Designing a minibinder against a DtxR-family iron-dependent repressor

The binder covered a largely helical surface of its target, an iron (metal) dependent repressor of the DtxR family from Bacillota. This surface ran from a cluster of glutamates, past tyrosines and small polar residues, to a patch of lysine, phenylalanine and leucine near the end of the chain. The helical, 87-residue minibinder met it with its second and third helices. All structures were predictions, and effects on binding were inferred from computed scores for their interfaces, not measured.

Target sequence: MQIKESAENYLEMILILKEQIGRVRSIDIANELGFTKPSVSVAMKKLREGGYIHVDENGYITLEEKGYEIASQIYDRHQTLTNLLVSAGVSKDTAAKDACKIEHVISSESYQCIKRYFLQNK

Starting binder sequence: MFDEIKKKVDKLAAELEELKKEPPSKEVLKRFKEMYQTAEAYLRYVQEQLDELRAEGASKKERMQWAKLLARLRILQPKIEEEIVKN

Here is the predicted structure of the unmutated complex.
């Protein structure tokens, strides 16, 4: 699964917003990320064409199966890496920022091993 | 099979919200750790079921409901981790 880091961030945001407000439109994403509405519209079109999201006739966005997998994996990595860094003594702000950078590039093998090591030593 | 595991995940999510209301203690921490292991077991089971459905060429609708449940567990488990880290 090799899509751009920015696409992964959009998918993660769709997942988060769906859990928070139930129904998601491009404007909700633009507001949350601080991006322009045209930029978000272009990204949504690409994700739709790639089969990651569906957009209904009213503009509501839902995740497809591929979208759920990517979004949930990135969300899990983001939150767990933040928790691990905080547990190691990193400040919350720094931990969240660094987790955001790491979550897109870390291999599944490395992530699972680090996660397991963290839980054994806590 | 799906309905049974979904009910278990619902129960686990509800238990998390109830336990978060308790004052910190060694007993509460132990319970969060148990919940984490339970979430991990559910995650493995749901992942395995989804993998089997894909291998069998199951319908998109059936795969989607399992994919959604898997995503839900991936949201829930870090929330339990956060409670563990707070101690």
């Amino acid at each position: 699964m090799q899509i751009k880091e920015s696409a992964e961030n959009y998918l993660e945001m769709i997942l988060i917003l769906k859990e928070q407000i139930g129904r998601v439109r491009s404007i909700d994403i633009a507001n949350e990320l601080g991006f322009t509405k045209p930029s978000v519209s272009v990204a949504m079109k690409k994700l739709r064409e790639g089969g990651y999201i569906h957009v209904d006739e009213n503009g509501y966005i839902t995740l497809e199966e591929k979208g759920y997998e990517i979004a949930s994996q990135i969300y899990d990595r983001h939150q767990t890496l933040t928790n691990l860094l905080v547990s190691a003594g990193v400040s919350k702000d720094t931990a969240a920022k660094d987790a955001c950078k790491i979550e897109h590039v870390i291999s599944s093998e490395s992530y699972q091993c680090i996660k397991r090591y963290f839980l054994q030593n806590k | 099979m799906f309905d049974e595991i979904k009910k278990k995940v619902d129960k686990l999510a509800a238990e998390l919200e109830e336990l978060k209301k308790e004052p910190p203690s060694k007993e509460v921490l132990k319970r969060f750790k148990e919940m984490y292991q339970t979430a991990e077991a559910y995650l493995r089971y749901v992942q395995e079921q989804l993998d089997e459905l894909r291998a069998e060429g199951a319908s998109k609708k059936e795969r989607m409901q399992w994919a959604k449940l898997l995503a839900r567990l991936r949201i829930l488990q870090p929330k339990i981790e956060e409670e563990i880290v707070k101690n």

1. R54S replaced an arginine in the binder's second helix that formed salt bridges with the target's Glu65 and Glu69. The variant was predicted to bind far more weakly, and the starting design remained the running best. No reliable docking arrangement emerged. Serine is short and uncharged, so the likely cost was the loss of a positive charge able to reach both carboxylates.

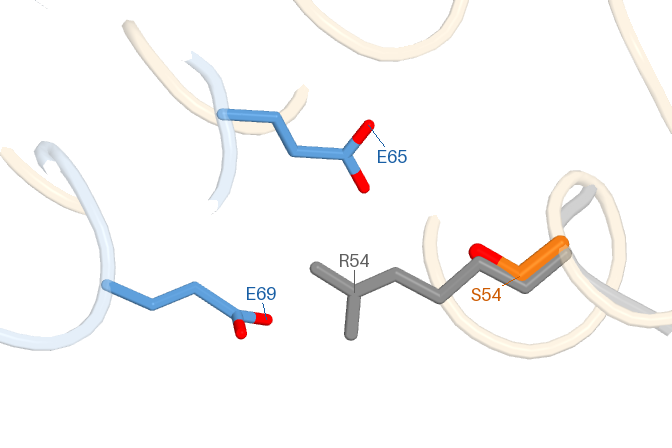
R54S laid onto the earlier design's pose beside the target's Glu65 and Glu69, with the old side chain in gray, the new one in orange and target residues in blue. In every panel, a dashed line is a polar contact in that particular model; some don't hold up in repeat predictions, and the text doesn't count them.

2. In the third helix, the binder's Lys68 lay against the target's Tyr68 and was changed to glutamine (K68Q). Predicted binding was essentially unchanged, and the replacement was not kept. Glutamine rested on the same ring, although the binder's Val85 lost contact with the target's Phe118. The methylene groups common to both side chains probably mattered more here than the charge.

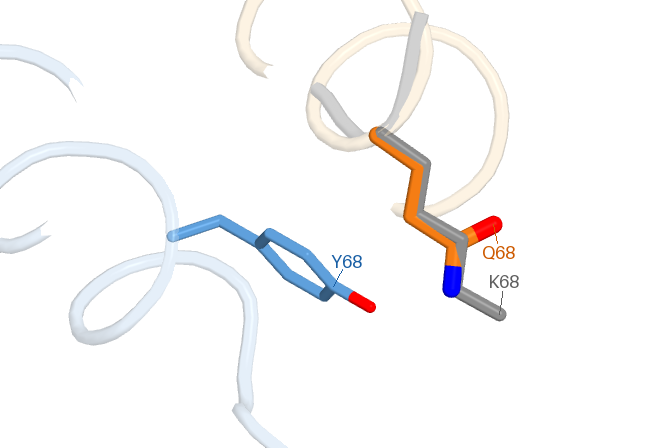
K68Q with the target's Tyr68.

3. I75V shortened a third-helix side chain that touched the target's Leu15, Glu19 and Tyr75. By the score, the variant was neither superior nor inferior, so isoleucine stayed. Valine reached only the tyrosine, which suggested that the two more distant contacts contributed little.

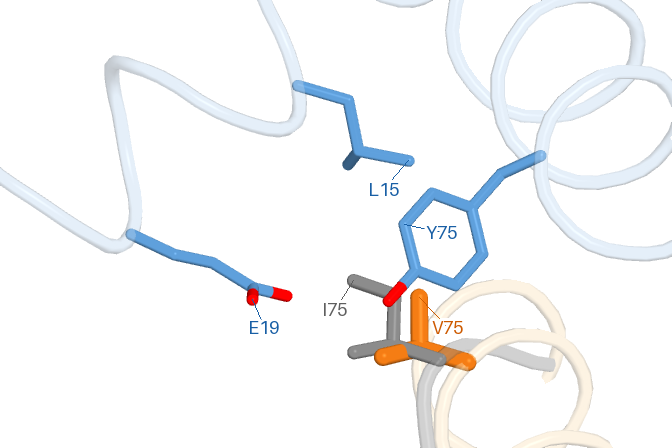
I75V with the target's Leu15, Glu19 and Tyr75.

4. The binder's Pro78, within the third helix, sat against the target's Asp76 and Gln79, and its backbone made a hydrogen bond to Asn83. Its replacement, P78L, was expected to reduce affinity sharply and was discarded. The complex could no longer be modelled with confidence. Leucine may have been too bulky for this close approach, or removing proline may have altered the local shape of the helix.

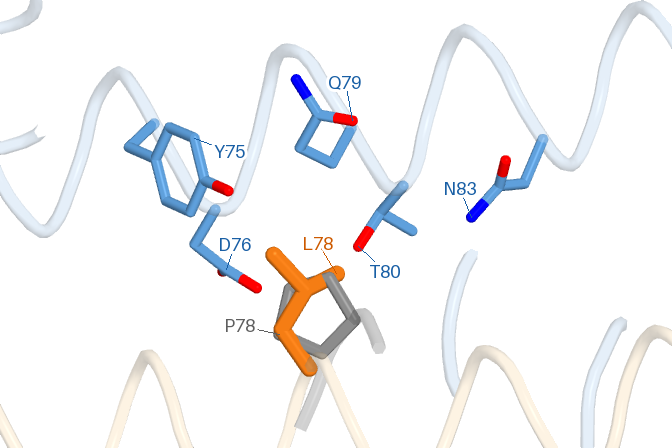
P78L with the target's Tyr75, Asp76, Gln79, Thr80 and Asn83.

5. Y36S removed an aromatic ring from the binder's second helix, where it had rested on the target's Lys115 and Leu119. The result was a much poorer predicted binder, and the starting design stood. Serine found no consistent partner, and the binder docked differently. A broad ring can cover both a leucine and the aliphatic stem of a lysine, and that cover apparently helped hold the binder in place.

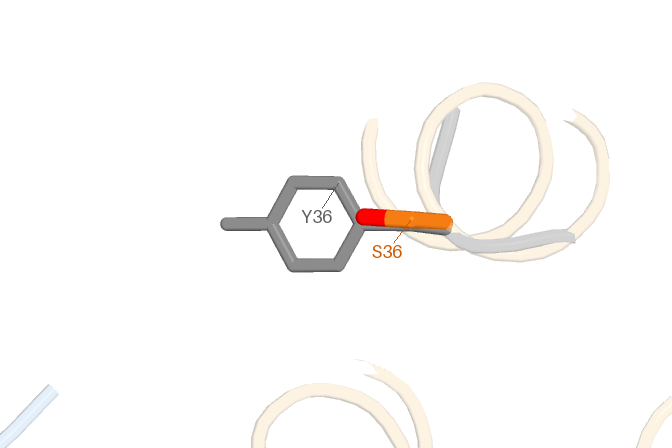
Y36S with the old binder laid onto the new pose, where no target residue is close enough to be drawn.

6. Y36E put a negatively charged side chain in place of the same tyrosine, next to the target's Lys115 and Leu119. This was predicted to weaken binding greatly, so tyrosine was retained. No dependable pose was found. Glutamate could in principle pair with the lysine, but like serine it lacks the ring, so the two variants together pointed to a need for a large packing surface.

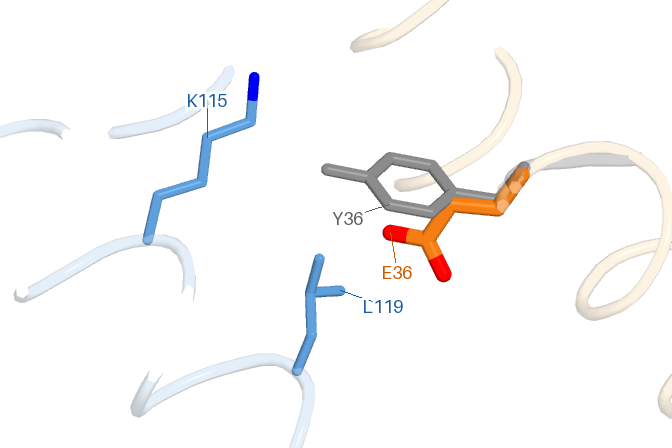
Y36E laid onto the earlier design's pose, with the target's Lys115 and Leu119.

7. Gln77, in the binder's third helix, made a hydrogen bond to the target's Lys115 and became alanine in Q77A. The variant was far inferior by the score and was set aside. Alanine had no stable contact with the target, and the binder took up another position. A methyl group cannot accept a hydrogen bond from lysine, and losing that link may have unsettled the starting arrangement.

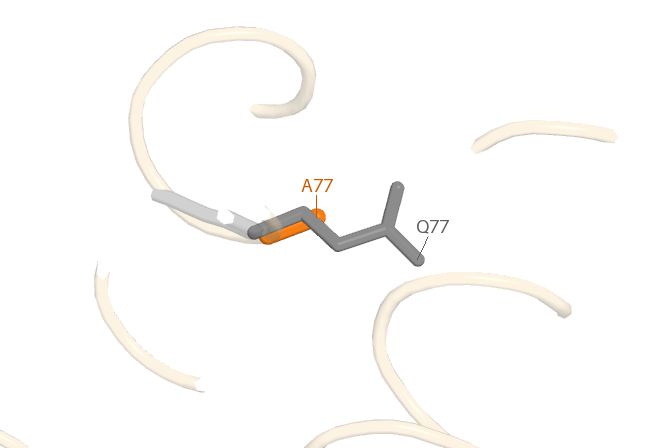
Q77A with the old binder laid onto the new pose, where no target residue is near enough to appear.

8. R74S replaced a third-helix arginine that hydrogen-bonded to the target's Ser72 and lay against both Ser72 and Gln73. Much weaker binding was predicted, leaving the running best as it was. The models gave no trustworthy placement for the binder. Serine can form hydrogen bonds, but it was probably too short to reach these polar residues and fill the space between the helices.

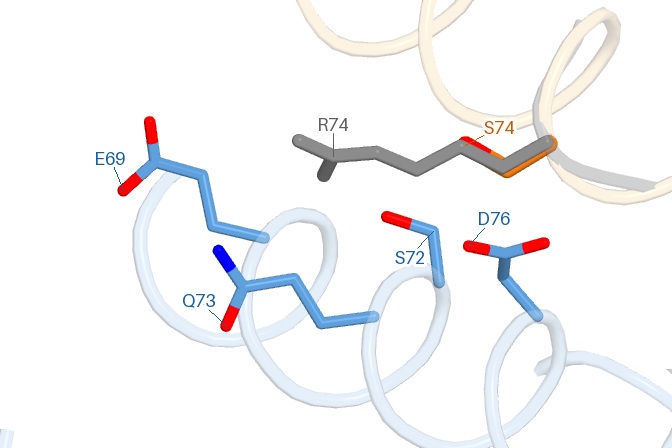
R74S laid onto the earlier design's pose, with the target's Glu69, Ser72, Gln73 and Asp76.

9. Farther along the third helix, Glu81 hydrogen-bonded to the target's Thr80 and Asn83, pressed against Thr80, and lay near the similarly charged Asp76. Replacing it with leucine (E81L) was expected to enhance affinity greatly, and this variant became the running best. Leucine kept the contact with Thr80. The binder's Arg74 gained a hydrogen bond to the backbone of the target's Glu69, while the bond from the binder's Pro78 backbone to the target's Asn83 dropped out of this model. Relief of charge repulsion and better nonpolar packing probably outweighed the lost hydrogen bonds.

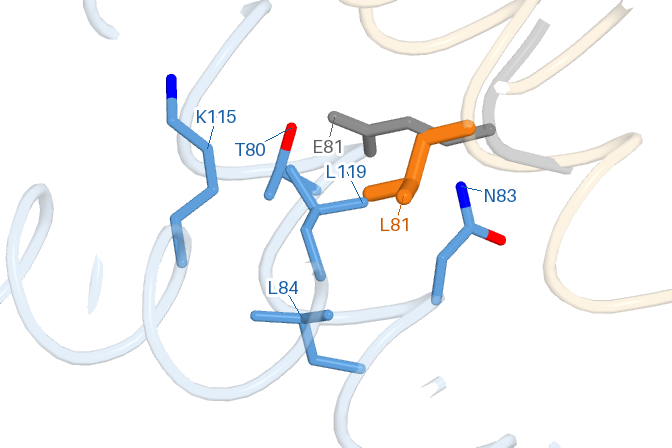
E81L with the target's Thr80, Asn83, Leu84, Lys115 and Leu119.

10. With Leu81 in place, R74H replaced the binder's arginine that bonded to the target's Ser72 and Glu69 backbone and touched Gln73. The variant was predicted to bind more tightly and took over as the running best, carrying both replacements. Histidine lay against the target's Ser72, Gln73 and Asp76 and hydrogen-bonded to Asp76. Unlike serine, its ring seemed large enough to fill the site while offering a well-placed polar group. Elsewhere, the binder's Glu40 formed a salt bridge with the target's Lys115 and its Gln47 bonded to the target's Glu69, which may also have helped. These gains came despite the binder's Asp51 approaching that same glutamate and its Ile75 leaving the target's Leu15.

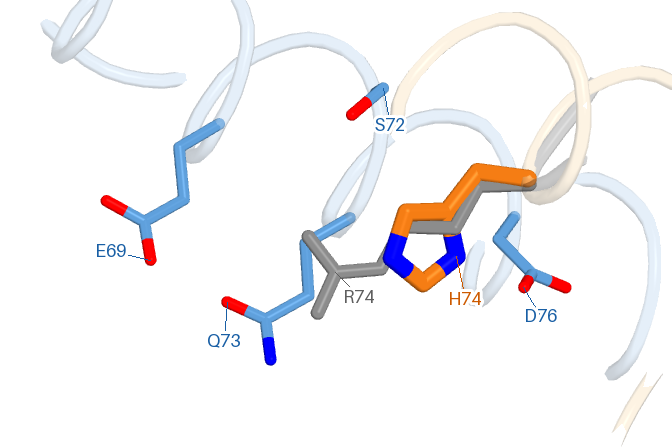
R74H with the target's Glu69, Ser72, Gln73 and Asp76.

11. The binder's Glu82, late in the third helix, only grazed the target's Asn83. E82Y made no appreciable difference to predicted affinity and was not adopted. Tyrosine settled against that asparagine, and the binder's Leu81 and Ile84 gained contact with the target's Leu119. Leu81 also lost the contact it had by then with the target's Phe118, so the changes may have amounted to an even trade.

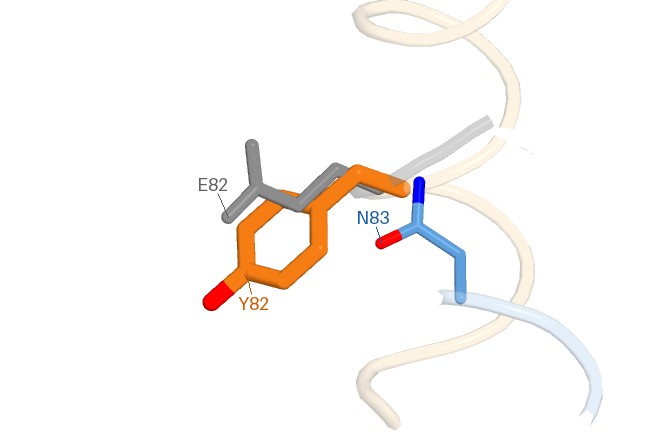
E82Y with the target's Asn83.

12. K68Q was tried again, now with Leu81 and His74 present and the binder's lysine still lying on the target's Tyr68. The variant was level with the running best by the score, and lysine stayed. Glutamine preserved the contact, while the binder's Ala71 gained one with the same tyrosine and its Ile84 with the target's Leu119. In both backgrounds, the charge appeared dispensable.

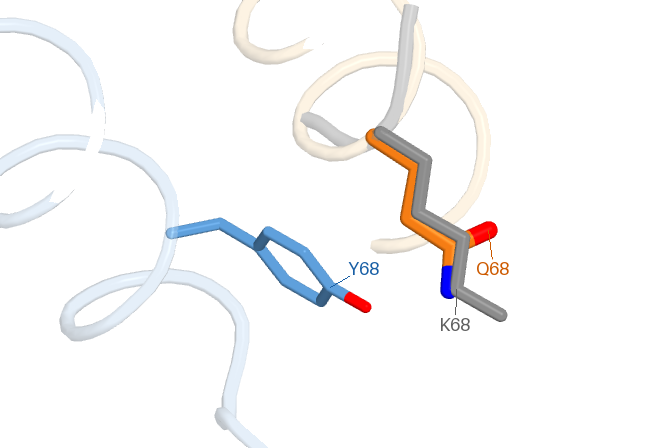
K68Q beside the target's Tyr68.

13. R31K exchanged one basic residue for another at a second-helix position with no regular target contact. It was an equally good predicted binder, and the running best did not change. Lysine also stayed clear of the target, which probably explained the lack of effect. The binder's Ile84 again touched the target's Leu119, a contact that recurred with unrelated replacements and may have reflected variation between models.

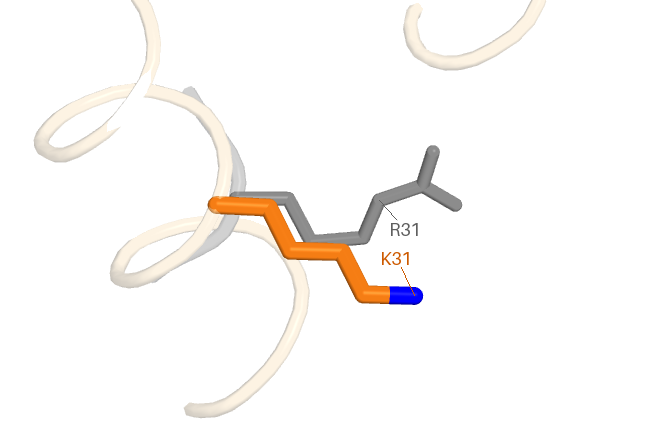
R31K, with no target residue close enough to be drawn.

14. Ser59, in the loop before the binder's third helix, had no lasting contact with the target. Changing it to proline (S59P) left expected affinity about where it was, so serine was kept. Proline made no contact either, though the binder's Ala71 and Ile75 picked up the target's Tyr68 and Leu15, respectively. Any stiffening of the loop seemed to matter little to the interface.

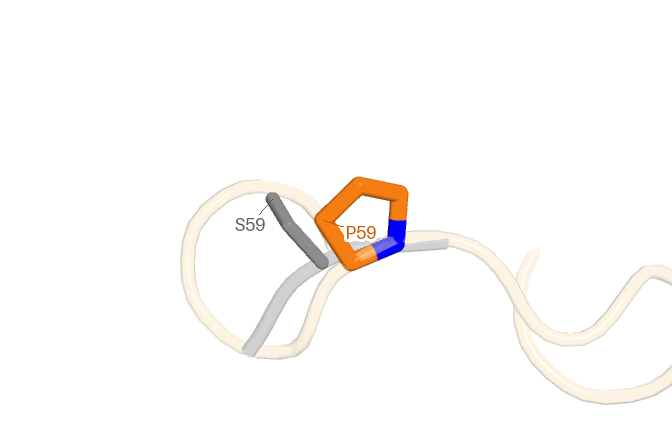
S59P, with no target residue near enough to be shown.

15. N87D placed a negative charge on the binder's C-terminal residue, which had just brushed the target's Lys122. The replacement was predicted neither to strengthen nor to weaken binding and was not carried forward. Aspartate formed no persistent contact, and packing nearby shifted from the target's Phe118 toward Leu119. A chain end is often mobile, which may be why no salt bridge formed.

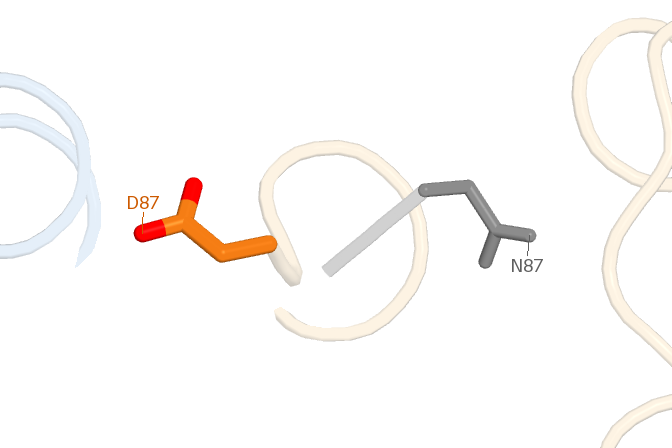
N87D with the old binder laid onto the new pose and no target residue close enough to be drawn.

16. P78H returned to the binder's proline, which in the running best touched the target's Asp76 and Gln79 and again had its backbone bond to Asn83. This variant was a far poorer predicted binder and was dropped. Histidine lay against the target's Tyr75 and Gln79 and bonded to Asn83. However, the binder's His74 lost its bond to the target's Asp76 and its contact with Gln73, and the binder's Leu70 came away from the target's Glu69. As with leucine, a larger residue in place of proline seemed to disturb the close fit of the helix.

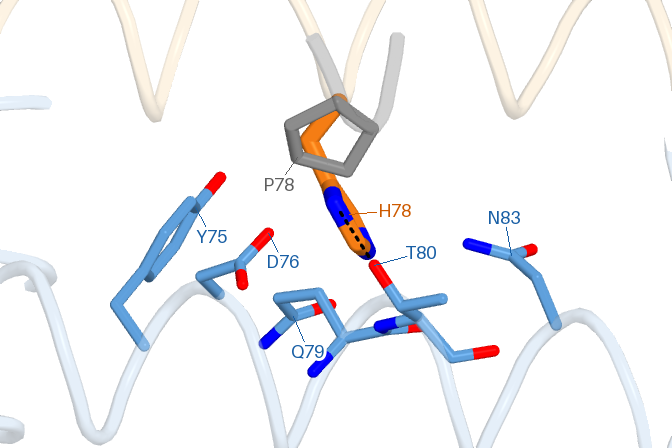
P78H with the target's Tyr75, Asp76, Gln79, Thr80 and Asn83.

17. The binder's Arg72 belonged to the third helix but did not consistently touch the target. R72Q was predicted to bind about as tightly as the running best, which remained in place. Glutamine likewise found no partner, suggesting that this charge played little part in the interface.

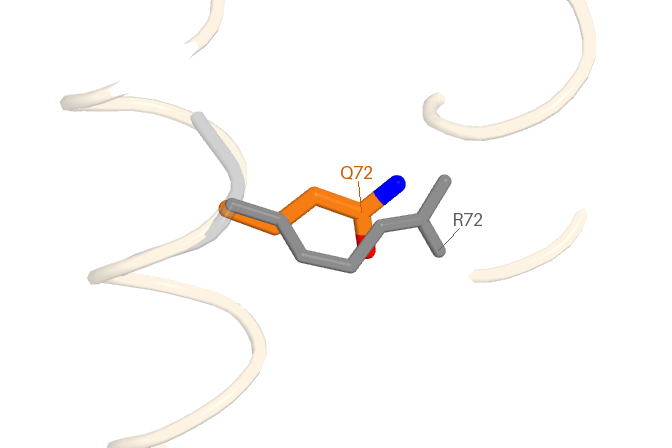
R72Q, with no target residue within drawing range.

18. A67R put a long, basic side chain where a third-helix alanine of the binder had sat against the target's Glu65. A large reduction in affinity was expected, and alanine was retained. Arginine did form a salt bridge with Glu65 and also touched the target's Tyr68 and Glu69. Yet the binder's Glu40 lost its bridge to the target's Lys115, and its Gln47 lost the bond to the target's Glu69. The added bulk probably pushed the second helix away, costing more than the new charge pair supplied.

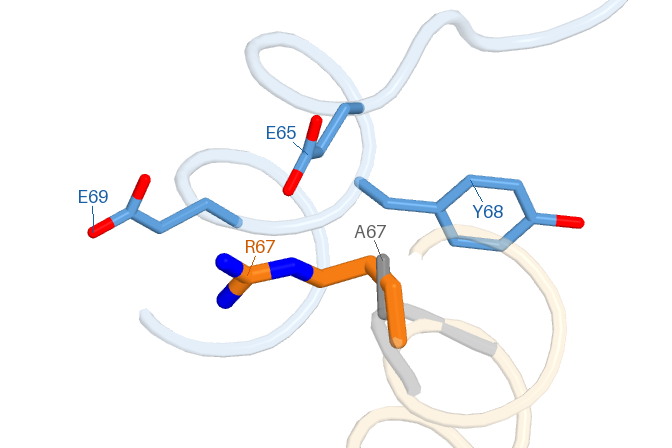
A67R with the target's Glu65, Tyr68 and Glu69.

19. L81Q replaced the binder's leucine, then in contact with the target's Thr80, Asn83 and Phe118, with a neutral polar residue. It was predicted to weaken binding substantially, so leucine stayed. Glutamine touched Thr80 and Asn83 and hydrogen-bonded to the latter, but did not pack against Phe118. The binder's Tyr36 also lost a hydrogen bond to the target's Lys115, and its Leu70 left the target's Glu69. Since both glutamate and glutamine fared far worse than leucine, the site appeared to favor nonpolar character, beyond the mere absence of a negative charge.

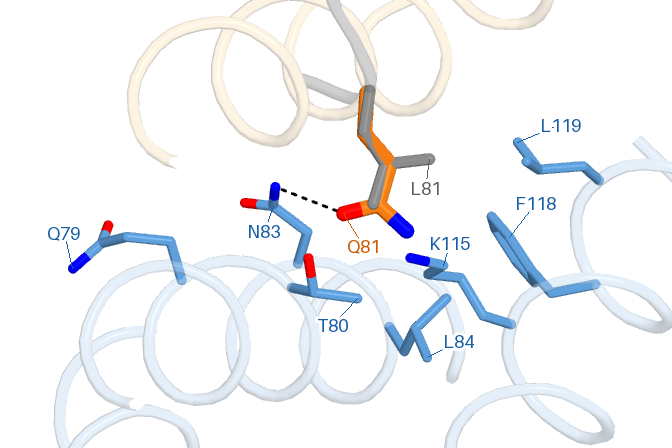
L81Q with the target's Gln79, Thr80, Asn83, Leu84, Lys115, Phe118 and Leu119.

The best design overall carried E81L and R74H. It was far superior to the starting design by the score, and its interface was predicted with confidence.

Final binder sequence: MFDEIKKKVDKLAAELEELKKEPPSKEVLKRFKEMYQTAEAYLRYVQEQLDELRAEGASKKERMQWAKLLARLHILQPKILEEIVKN

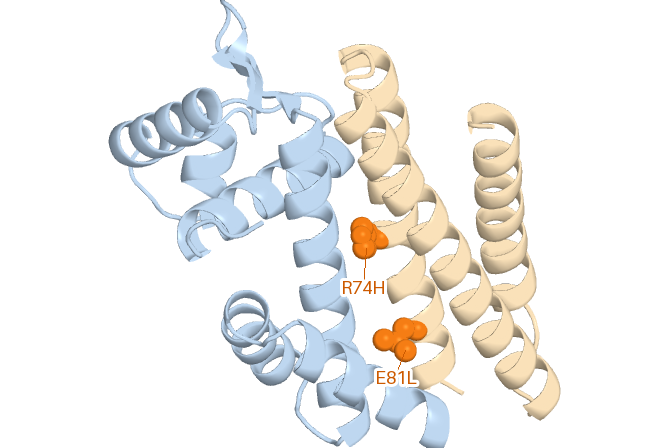
The whole final complex, with the target in pale blue, the binder in pale orange and the side chains that differ from the start as orange spheres.

At the target's acidic end, the predictions favored a long, basic residue at binder position 54 to bridge Glu65 and Glu69, beside a small one at binder position 67. In the middle, they favored histidine at binder position 74, facing the target's Ser72, Gln73 and Asp76, and the compact proline at binder position 78. Toward the other end, they favored leucine at binder position 81, against the target's Thr80, Asn83 and Phe118, and tyrosine at binder position 36, by the target's Lys115 and Leu119. The binder's Gln77 mattered in the starting design, though it was not among the final contacts.

Binder positions 31, 59, 68, 72, 75, 82 and 87 tolerated the replacements tried, without predicted gain. The models argued against cutting back the side chains at binder positions 36, 54, 74 and 77, adding bulk at 67 or 78, or placing an acid at 36 or a polar residue at 81. Across this surface, they favored a close fit of both binder helices over an extra salt bridge or hydrogen bond that disturbed it.